# Swapping antibody side chains against a GIY-YIG nuclease family protein

The target is a GIY-YIG nuclease family protein from Actinomycetes, possibly a single domain of it.

Target sequence: MTPRLLRLRPWLIRALIPTDHIGTYLLYNGDGDLTYVGRSDTDIRRRLIRHSIDRQAEYFTYDIHHSVTSAFDVECALFHLHAGVLSNRLHPDKPDFHQAICIFCSIPQRRSKHS

Starting antibody Fv, numbered sequentially along each chain: VH: EVQLQQSGPELVQPGASVKISCKTSGYTFDSGSLHWVKQSHGKSLEWIGGIRNYDGKASYKQSFKDKATLTVDKSSSTAYMELNSLTSEDSAVYYCATESGDYWGQGTLVTVSA VL: DILLTQSPAILSVSPGERVSFSCRASQSVKMFLHWFQQRINGSPRLLIEYAIFPESGIPSRFSGSGSGTDFTLTINSVESEDIADYYCQQDRSTPPTFGSGTKLEIK

Backbone model:
């Protein structure tokens, strides 16, 4: 299912997203191509507004999380799923003092076996 | 409704320490950061540092790294700032605030008597 | 550290007048500039975030403009409740910094 893309504009971000919430987000260029995955452990609204002001994308999607672990797991999953197209240069950072591990780094890629 | 309630005023001697509390209510403590601001000489506002509530990771303005220590207690939804080795230059009102700046505590007056 | 210079230090106006507060940054802060009101014995109150966006519940007479290094807060018809100190604050760069403030007085 293709997500509905939202314009990366401060007025829309401020209308949709409350302050001081954990979240994950995807950024898309003017052609609608996914280019970036991110998360905020403190304030996703502020993070997205900073991306908008810095003109780093045209569209976004987002999800609000109730725990840093959930946000990290989702960010990791999205990063690995889309690694070939993202502009992110580094794997998502593990939250400090959390025991969270990116399970997708430790899971072998499975493809049909051909010899 | 989001509220930040700070501990009451402190009158302390030079060289002592003080610990100011900032109790939050009306929002999910684990999903934000709290920041501390000094207002001295009646008018200037100066950022001291901020702390990420869910894990207690703090950052400080360089001039406060040896003066202030920020901590949180998630079980009581309370943030703390400890100021050590107090001098008259530390006499000020100290505020806690949410990262968005939408909510501020009422301020805590610290007076360091000579 | 980014220095924010506010001028003048004191504005004295009559009720109903339009007043403007100036904030100048020592280097570009883009739109990462915010305006606070502080009434006597009160805590700072966020009025305008990101240079131009009013906070919920702020009277429509308040507006912000500017980007980069030069910013303005405007009250288009001053009321007696607007007597306060006004501060700009940037968070483009760490550490976040505040201006020295402008006191609004009503004649």
């Amino acid at each position: 299912m293709t997500p509905r893309l939202l314009r990366l504009r401060p007025w829309l971000i401020r209308a949709l997203i409350p302050t001081d919430h954990i979240g994950t987000y995807l950024l898309y260029n003017g052609d609608g191509d996914l280019t970036y995955v991110g998360r905020s452990d403190t304030d996703i609204r502020r993070r997205l507004i900073r991306h908008s002001i810095d003109r780093q994308a045209e569209y976004f999607t987002y999800d609000i999380h109730h725990s840093v672990t959930s946000a990290f797991d989702v960010e990791c999953a999205l990063f690995h799923l889309h690694a070939g197209v993202l502009s992110n240069r580094l794997h998502p950072d593990k939250p400090d003092f959390h025991q969270a591990i990116c399970i997708f780094c430790s899971i072998p890629q499975r493809r049909s076996k051909h010899s | 409704e989001v509220q930040l309630q700070q501990s009451g005023p402190e009158l302390v001697q030079p060289g002592a320490s003080v610990k100011i509390s900032c109790k939050t209510s009306g929002y999910t403590f684990d999903s934000g950061s709290l920041h501390w601001v000094k207002q001295s000489h009646g008018k200037s506002l100066e950022w001291i540092g901020g702390i990420r509530n869910y894990d207690g990771k703090a950052s400080y303005k360089q001039s406060f790294k040896d003066k202030a220590t920020l901590t949180v207690d998630k079980s009581s939804s309370t943030a703390y700032m400890e100021l050590n080795s107090l001098t008259s230059e530390d006499s000020a009102v100290y505020y806690c605030a949410t990262e968005s700046g939408d909510y501020w505590g009422q301020g805590t007056l610290v007076t360091v008597s000579a | 550290d980014i220095l924010l210079t506010q001028s003048p230090a004191i504005l004295s106006v009559s009720p109903g007048e339009r007043v403007s507060f100036s904030c100048r940054a020592s280097q570009s802060v883009k739109m990462f500039l915010h305006w606070f009101q502080q009434r006597i014995n009160g805590s700072p109150r966020l009025l305008i975030e990101y240079a131009i966006f009013p906070e919920s519940g702020i009277p429509s007479r308040f507006s912000g403009s500017g980007s980069g290094t030069d910013f303005t807060l405007t009250i288009n018809s001053v009321e007696s409740e607007d007597i306060a100190d006004y501060y700009c604050q940037q968070d483009r760069s760490t550490p976040p910094t505040f201006g020295s403030g402008t006191k609004l007085e009503i004649k």

Every structure and effect described here comes from computer prediction, and none has been measured.

## Step 1: glutamine in place of heavy Tyr54, asparagine in place of heavy Ser100, leucine in place of light Phe32, histidine in place of light Tyr50

Heavy Tyr54 touches target Asp41 and Val68, heavy Ser100 hydrogen-bonds to target Asp20, and both light-chain rings rest on target Ile53. What do these four swaps do?

They are predicted to weaken binding greatly, and the starting design remains the running best. No reliable pose emerges. Replacing three aromatic side chains may remove too much packing surface.

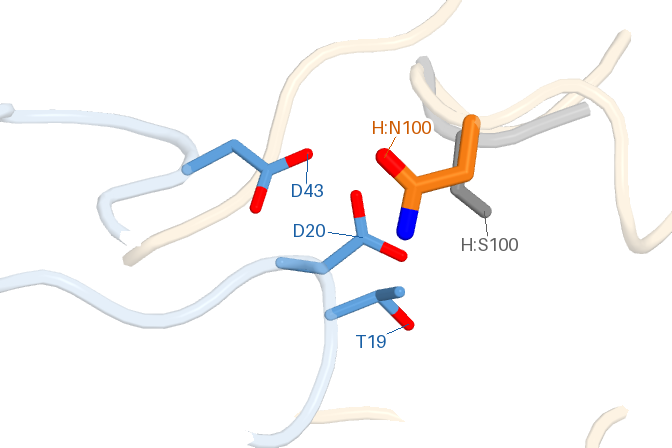
Asparagine in place of heavy Ser100, overlaid on the earlier pose near target Thr19, Asp20 and Asp43, with the old side chain gray, the new one orange and target residues blue. Here and below, any dashes link polar atoms that lie close in one sampled model; the description keeps to bonds found in a majority of the models.

## Step 2: arginine in place of heavy Glu99

This CDR-H3 glutamate forms a salt bridge with target Arg46 and a hydrogen bond with Thr42, but lies near the like-charged Asp43. How does reversing its charge play out?

The swap is predicted to be neutral and is not kept. Arg99 packs against target Arg46 despite their shared charge. Relief from repulsion by Asp43 may offset the lost bonds.

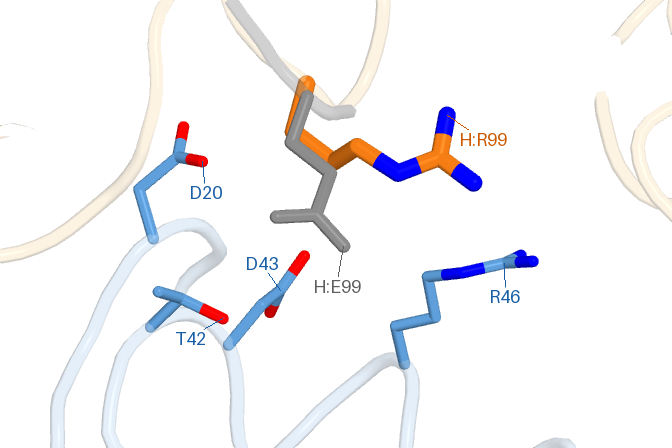
Arginine in place of heavy Glu99, with target Asp20, Thr42, Asp43 and Arg46.

## Step 3: asparagine in place of heavy Ser31, aspartate in place of light Phe32, valine in place of light Phe53

Heavy Ser31 hydrogen-bonds to the backbone of target Asp20. Light Phe32 lies against target Arg50 and Ile53, and light Phe53 against Pro10, Trp11 and Arg14. What follows from changing all three?

The result is a large predicted loss, so the running best stands. The complex cannot be modelled with confidence, but aspartate and valine are plausibly poor substitutes for broad, nonpolar rings.

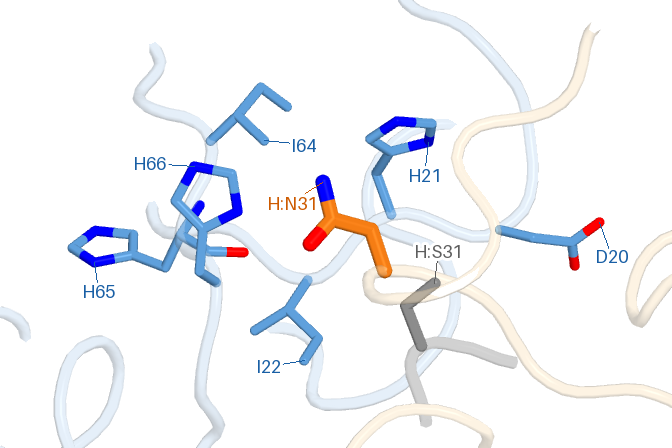
Asparagine in place of heavy Ser31, with target Asp20, His21, Ile22, Ile64, His65 and His66.

## Step 4: arginine in place of heavy Tyr27, asparagine in place of heavy Asp30, tyrosine in place of heavy Asp55, tyrosine in place of light Phe53

Heavy Tyr27 has no lasting contact, heavy Asp30 grazes target Ile22, and heavy Asp55 sits near the like-charged target Asp96. Light Phe53 covers target Pro10, Trp11 and Arg14. How does this set fare?

It is predicted to strengthen binding and becomes the running best. Heavy Arg27 forms a salt bridge with target Asp20, Asn30 hydrogen-bonds to the target's His66 backbone, and Tyr55 packs on target Asp96. Light Tyr53 keeps the old ring's contacts. Better charge matching with the target's acidic loops probably outweighs the hydrogen bonds lost at heavy Glu99 and Ser100, though no swap can be credited alone.

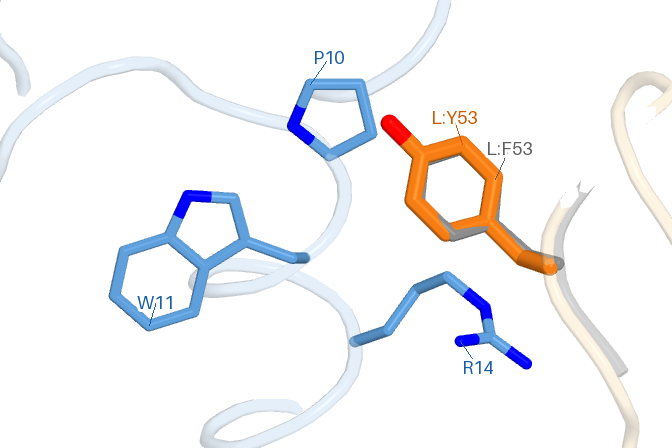
Tyrosine in place of light Phe53, with target Pro10, Trp11 and Arg14.

## Step 5: arginine in place of heavy Glu99

Glu99 still pairs with target Arg46 but no longer hydrogen-bonds to Thr42. What does the charge reversal do in this setting?

Here it is predicted to be beneficial, and it joins the running best. Arg99 again packs against the like-charged target Arg46, so the contacts do not explain the gain. The contrast with step 2 suggests that a swap's value depends on its surroundings.

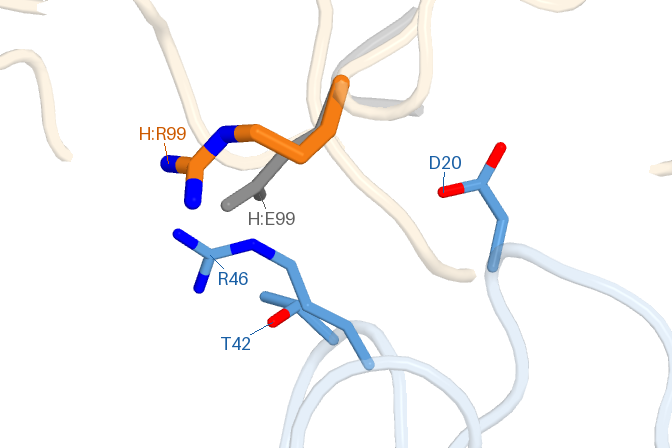
Arginine in place of heavy Glu99, with target Asp20, Thr42 and Arg46.

## Step 6: histidine in place of heavy Tyr54

This CDR-H2 tyrosine leans on target Val68. Does a smaller ring make a difference?

The swap is predicted to be harmless, but brings no advance and is set aside. Histidine also packs on Val68, while heavy Tyr55 gains a hydrogen bond to target Asp41. Either ring seems to serve.

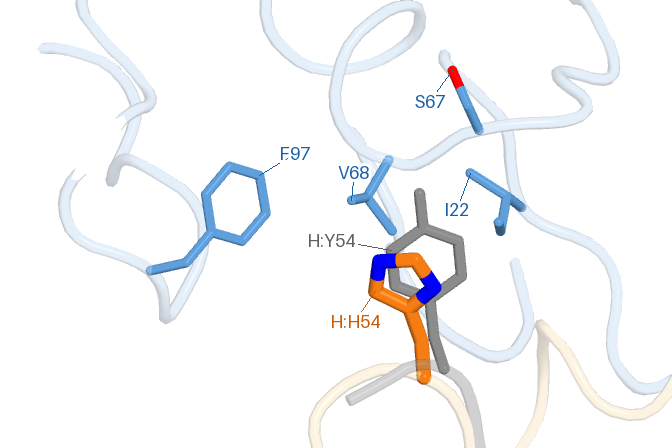
Histidine in place of heavy Tyr54, with target Ile22, Ser67, Val68 and Phe97.

## Step 7: glutamate in place of heavy Ser33, alanine in place of heavy Asn53, aspartate in place of light Arg92

Heavy Ser33 only brushes target Asp20, and the other two make no steady contact. What comes of changing them?

A predicted gain makes this the running best. Heavy Glu33 packs on target Thr42, while heavy Ala53 stays out of contact. Light Asp92 meets target Arg50 with a salt bridge and a backbone hydrogen bond, although light Asp91 loses its bridge to target Arg46. An acid beside this arginine-rich helix is a plausible contributor, but it is not tested alone.

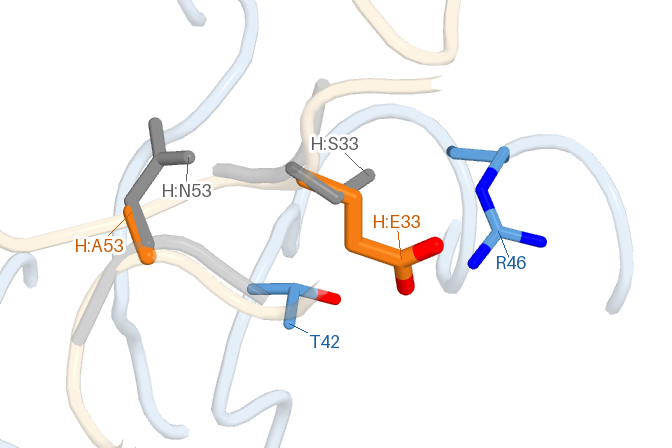
Glutamate in place of heavy Ser33 and alanine in place of heavy Asn53, with target Thr42 and Arg46.

## Step 8: aspartate in place of heavy Glu33, glutamate in place of heavy Arg99, tyrosine in place of light Phe32

Heavy Glu33 touches target Thr42, heavy Arg99 touches Arg46, and light Phe32 touches Arg50 and Ile53. How does the design respond?

The swaps are predicted to be strongly deleterious and are dropped. With no trustworthy pose, the cause is uncertain, though restoring Glu99 undoes the swap favored in step 5.

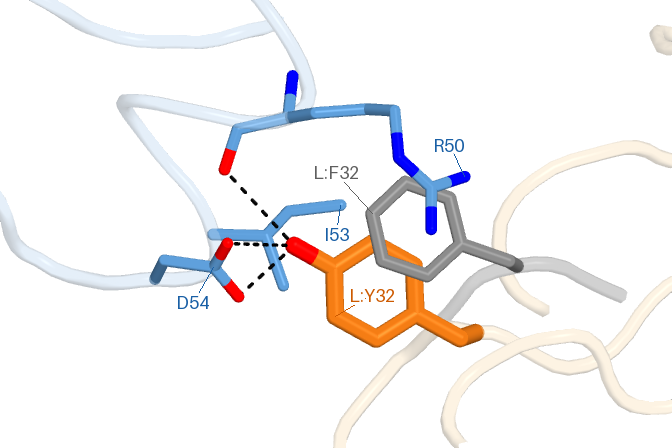
Tyrosine in place of light Phe32, with target Arg50, Ile53 and Asp54.

## Step 9: lysine in place of heavy Ser31, valine in place of heavy Glu33, lysine in place of heavy Arg99, threonine in place of light Tyr50

The three heavy residues contact target Asp20 and Ile22, Thr42, and Arg46, respectively. Light Tyr50 covers target Ile49 and Ile53. What is the combined effect?

Binding is predicted to weaken sharply, and the running best is unchanged. Heavy Val33 and Lys99 both reach target Thr42, but heavy Lys31 trades a hydrogen bond for packing on target His21. Light Thr50 hardly reaches the two isoleucines, and uncovering that hydrophobic patch may be part of the cost.

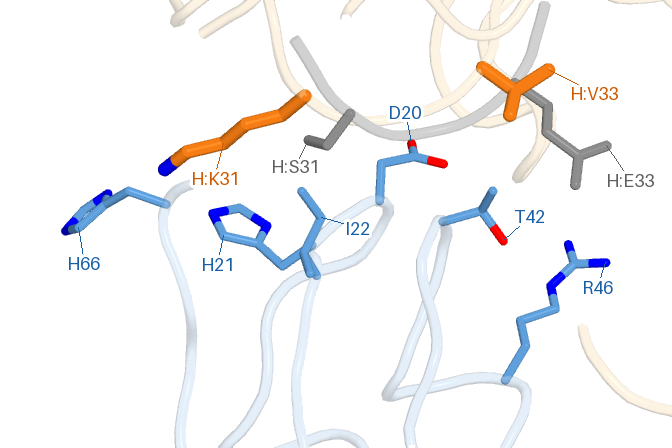
Lysine in place of heavy Ser31 and valine in place of heavy Glu33, with target Asp20, His21, Ile22, Thr42, Arg46 and His66.

## Step 10: tyrosine in place of heavy Glu33

This CDR-H1 glutamate rests against target Thr42. How does a ring fare there?

It is predicted to be harmful and is not adopted. Tyr33 only skims target Asp20 and Thr42. Heavy Arg27 loses its salt bridge to Asp20, although light Asp91 regains one with target Arg46. The ring may fit poorly enough to shift its neighbors.

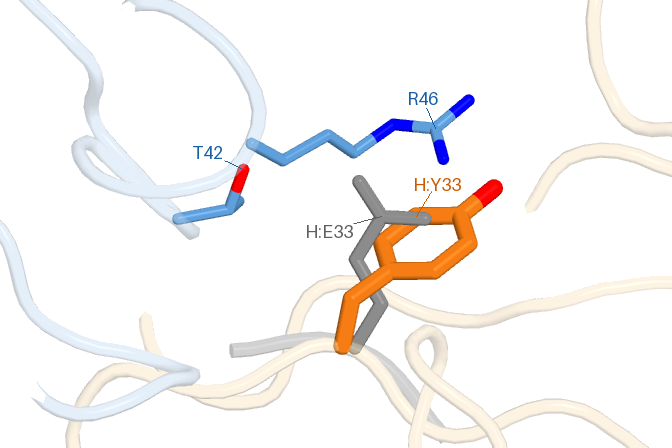
Tyrosine in place of heavy Glu33, with target Thr42 and Arg46.

## Step 11: leucine in place of heavy Gly32, tyrosine in place of light Phe32, glutamine in place of light Glu49, glutamate in place of light Asp92

Heavy Gly32 shares a backbone hydrogen bond with target Thr42, and light Phe32 packs on target Arg50 and Ile53. Light Glu49, in the framework, bridges target Arg14 and Arg45, while light Asp92 pairs with Arg50. Where do these swaps lead?

They bring a large predicted loss and are discarded. Light Tyr32 adds hydrogen bonds to target Arg50 and Asp54, but light Gln49 keeps only a hydrogen bond to Arg14, and light Glu92 scarcely reaches Arg50. Heavy Leu32 packs on target Asp20 and gives up the backbone bond. The missing salt bridges probably outweigh the additions.

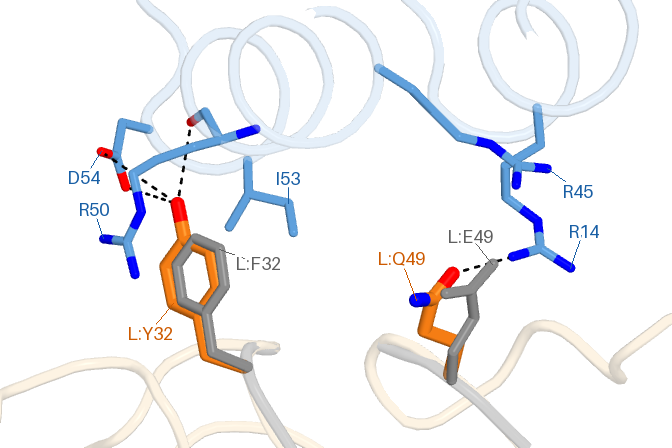
Tyrosine in place of light Phe32 and glutamine in place of light Glu49, with target Arg14, Arg45, Arg50, Ile53 and Asp54.

## Step 12: serine in place of heavy Glu33, phenylalanine in place of light Met31, tyrosine in place of light Glu49

Heavy Glu33 touches target Thr42, light Met31 touches Ile53, and light Glu49 pairs with Arg14 and Arg45. What happens when all three change?

The set is predicted to be very harmful, leaving the running best as it is. No dependable pose is found. As in step 11, removing the acid between two target arginines is one suspect.

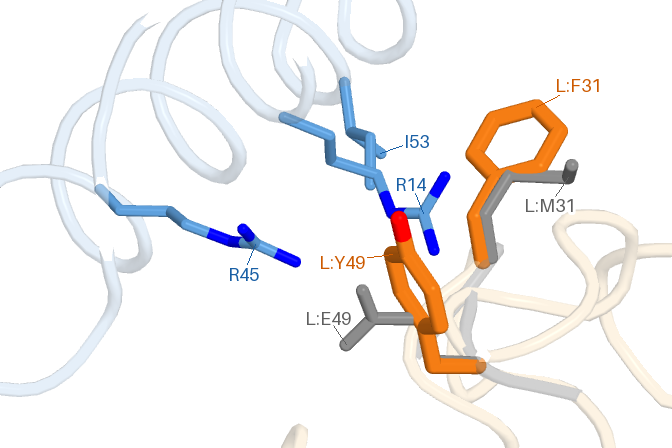
Tyrosine in place of light Glu49 and phenylalanine in place of light Met31, overlaid on the earlier pose near target Arg14, Arg45 and Ile53.

## Step 13: arginine in place of heavy Tyr55, tyrosine in place of heavy Ser100, leucine in place of light Pro54

Heavy Tyr55 now packs on target Val68 and Phe97, heavy Ser100 grazes target Thr19, and light Pro54's backbone hydrogen-bonds to target Arg14. How do the replacements compare?

They are predicted to weaken binding severely and are not retained. The pose is too uncertain to show why, though lost hydrophobic packing or crowding at heavy position 100 could contribute.

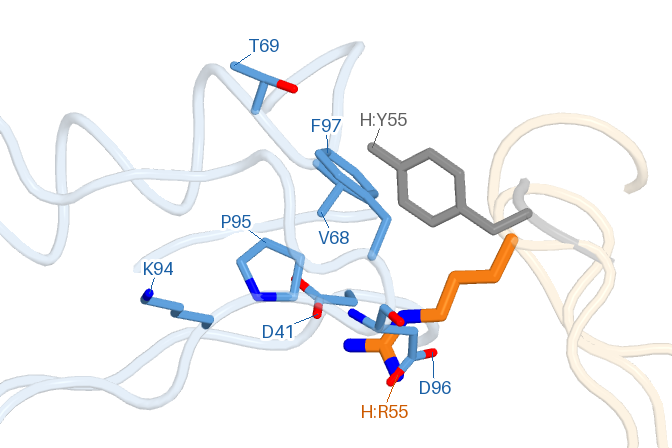
Arginine in place of heavy Tyr55, overlaid on the earlier pose near target Asp41, Val68, Thr69, Lys94, Pro95, Asp96 and Phe97.

## Step 14: asparagine in place of heavy Gly32, tryptophan in place of heavy Tyr55, leucine in place of light Tyr50

Heavy Gly32 bonds to the backbone of target Thr42, heavy Tyr55 lies on Val68 and Phe97, and light Tyr50 spans Ile49 and Ile53. What does this trio do?

It is predicted to be deleterious, so the running best holds. Heavy Asn32 makes no stable contact, heavy Trp55 moves to target Asp41, Pro95 and Asp96, and light Leu50 reaches only Ile49. Heavy Arg52 also loses its salt bridge to Asp96. Several small losses may be adding up.

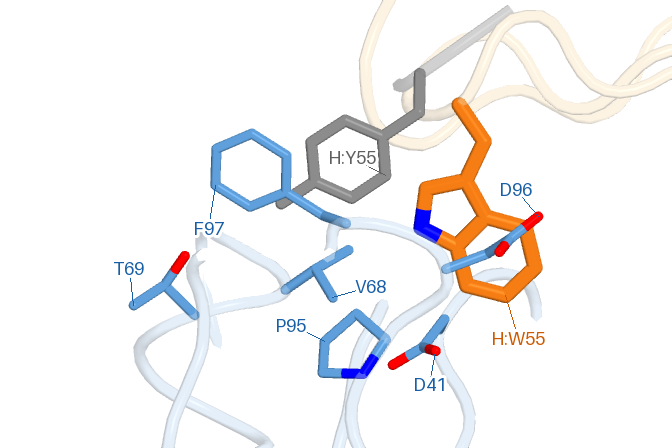
Tryptophan in place of heavy Tyr55, with target Asp41, Val68, Thr69, Pro95, Asp96 and Phe97.

## Step 15: histidine in place of heavy Tyr54

Tyr54 still packs on target Val68. What does histidine do in the present setting?

The swap is again predicted to be neutral, and tyrosine stays. His54 leaves Val68 and just brushes target Phe97, which suggests that this packing matters little.

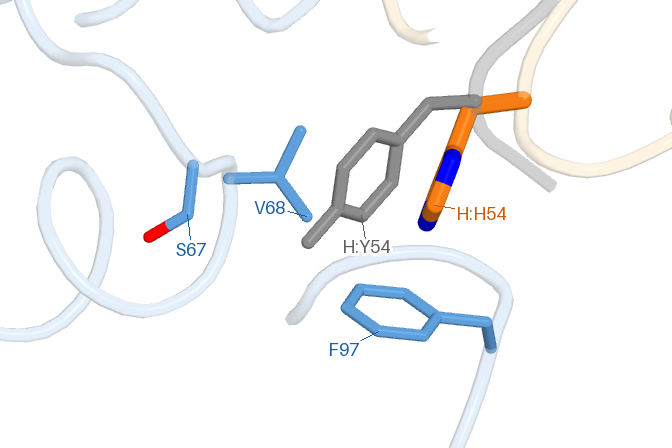
Histidine in place of heavy Tyr54, with target Ser67, Val68 and Phe97.

## The final design

The best design overall comes from step 7 and carries the swaps from steps 4, 5 and 7. Its interface is modelled with confidence, and it is predicted to bind far better than the starting design.

Final sequence: VH: EVQLQQSGPELVQPGASVKISCKTSGRTFNSGELHWVKQSHGKSLEWIGGIRAYYGKASYKQSFKDKATLTVDKSSSTAYMELNSLTSEDSAVYYCATRSGDYWGQGTLVTVSA VL: DILLTQSPAILSVSPGERVSFSCRASQSVKMFLHWFQQRINGSPRLLIEYAIYPESGIPSRFSGSGSGTDFTLTINSVESEDIADYYCQQDDSTPPTFGSGTKLEIK

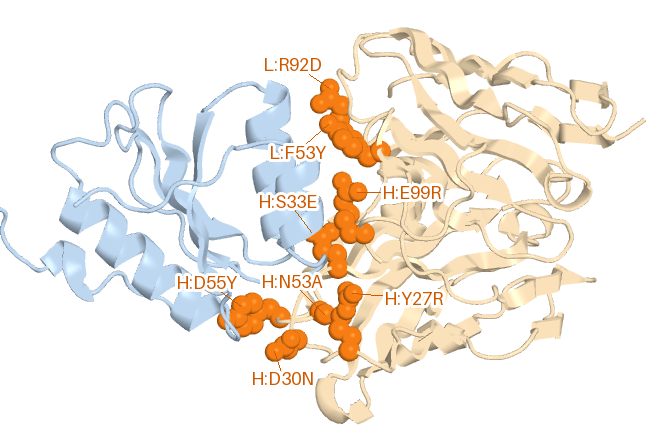
The whole final complex, with the target pale blue, the binder pale orange and side chains that differ from the start as orange spheres.

## What this target wants from a binder

On the light chain, the predictions favor acids facing the target's helical arginines: Glu49 for Arg14 and Arg45, Glu55 for Arg14, and Asp92 for Arg50. They also favor rings on nonpolar patches, with light Phe32 and Tyr50 over target Ile49 and Ile53, and light Tyr53 over Pro10 and Trp11.

On the heavy chain, they favor bases facing the target's acidic loops: Arg27 for Asp20, and Arg52 and Lys57 for Asp96. Small residues at heavy 31 and 32 hydrogen-bond to the target's backbone, and heavy Tyr55 covers target Val68 and Phe97. Heavy 33 prefers glutamate to tyrosine, heavy 54 accepts tyrosine or histidine, and heavy 99 favors arginine only in some settings.

The predictions argue against shrinking the light-chain rings, neutralizing light Glu49 or enlarging heavy Ser31 and Gly32. Those warnings are inferences, since each comes from swaps made in groups.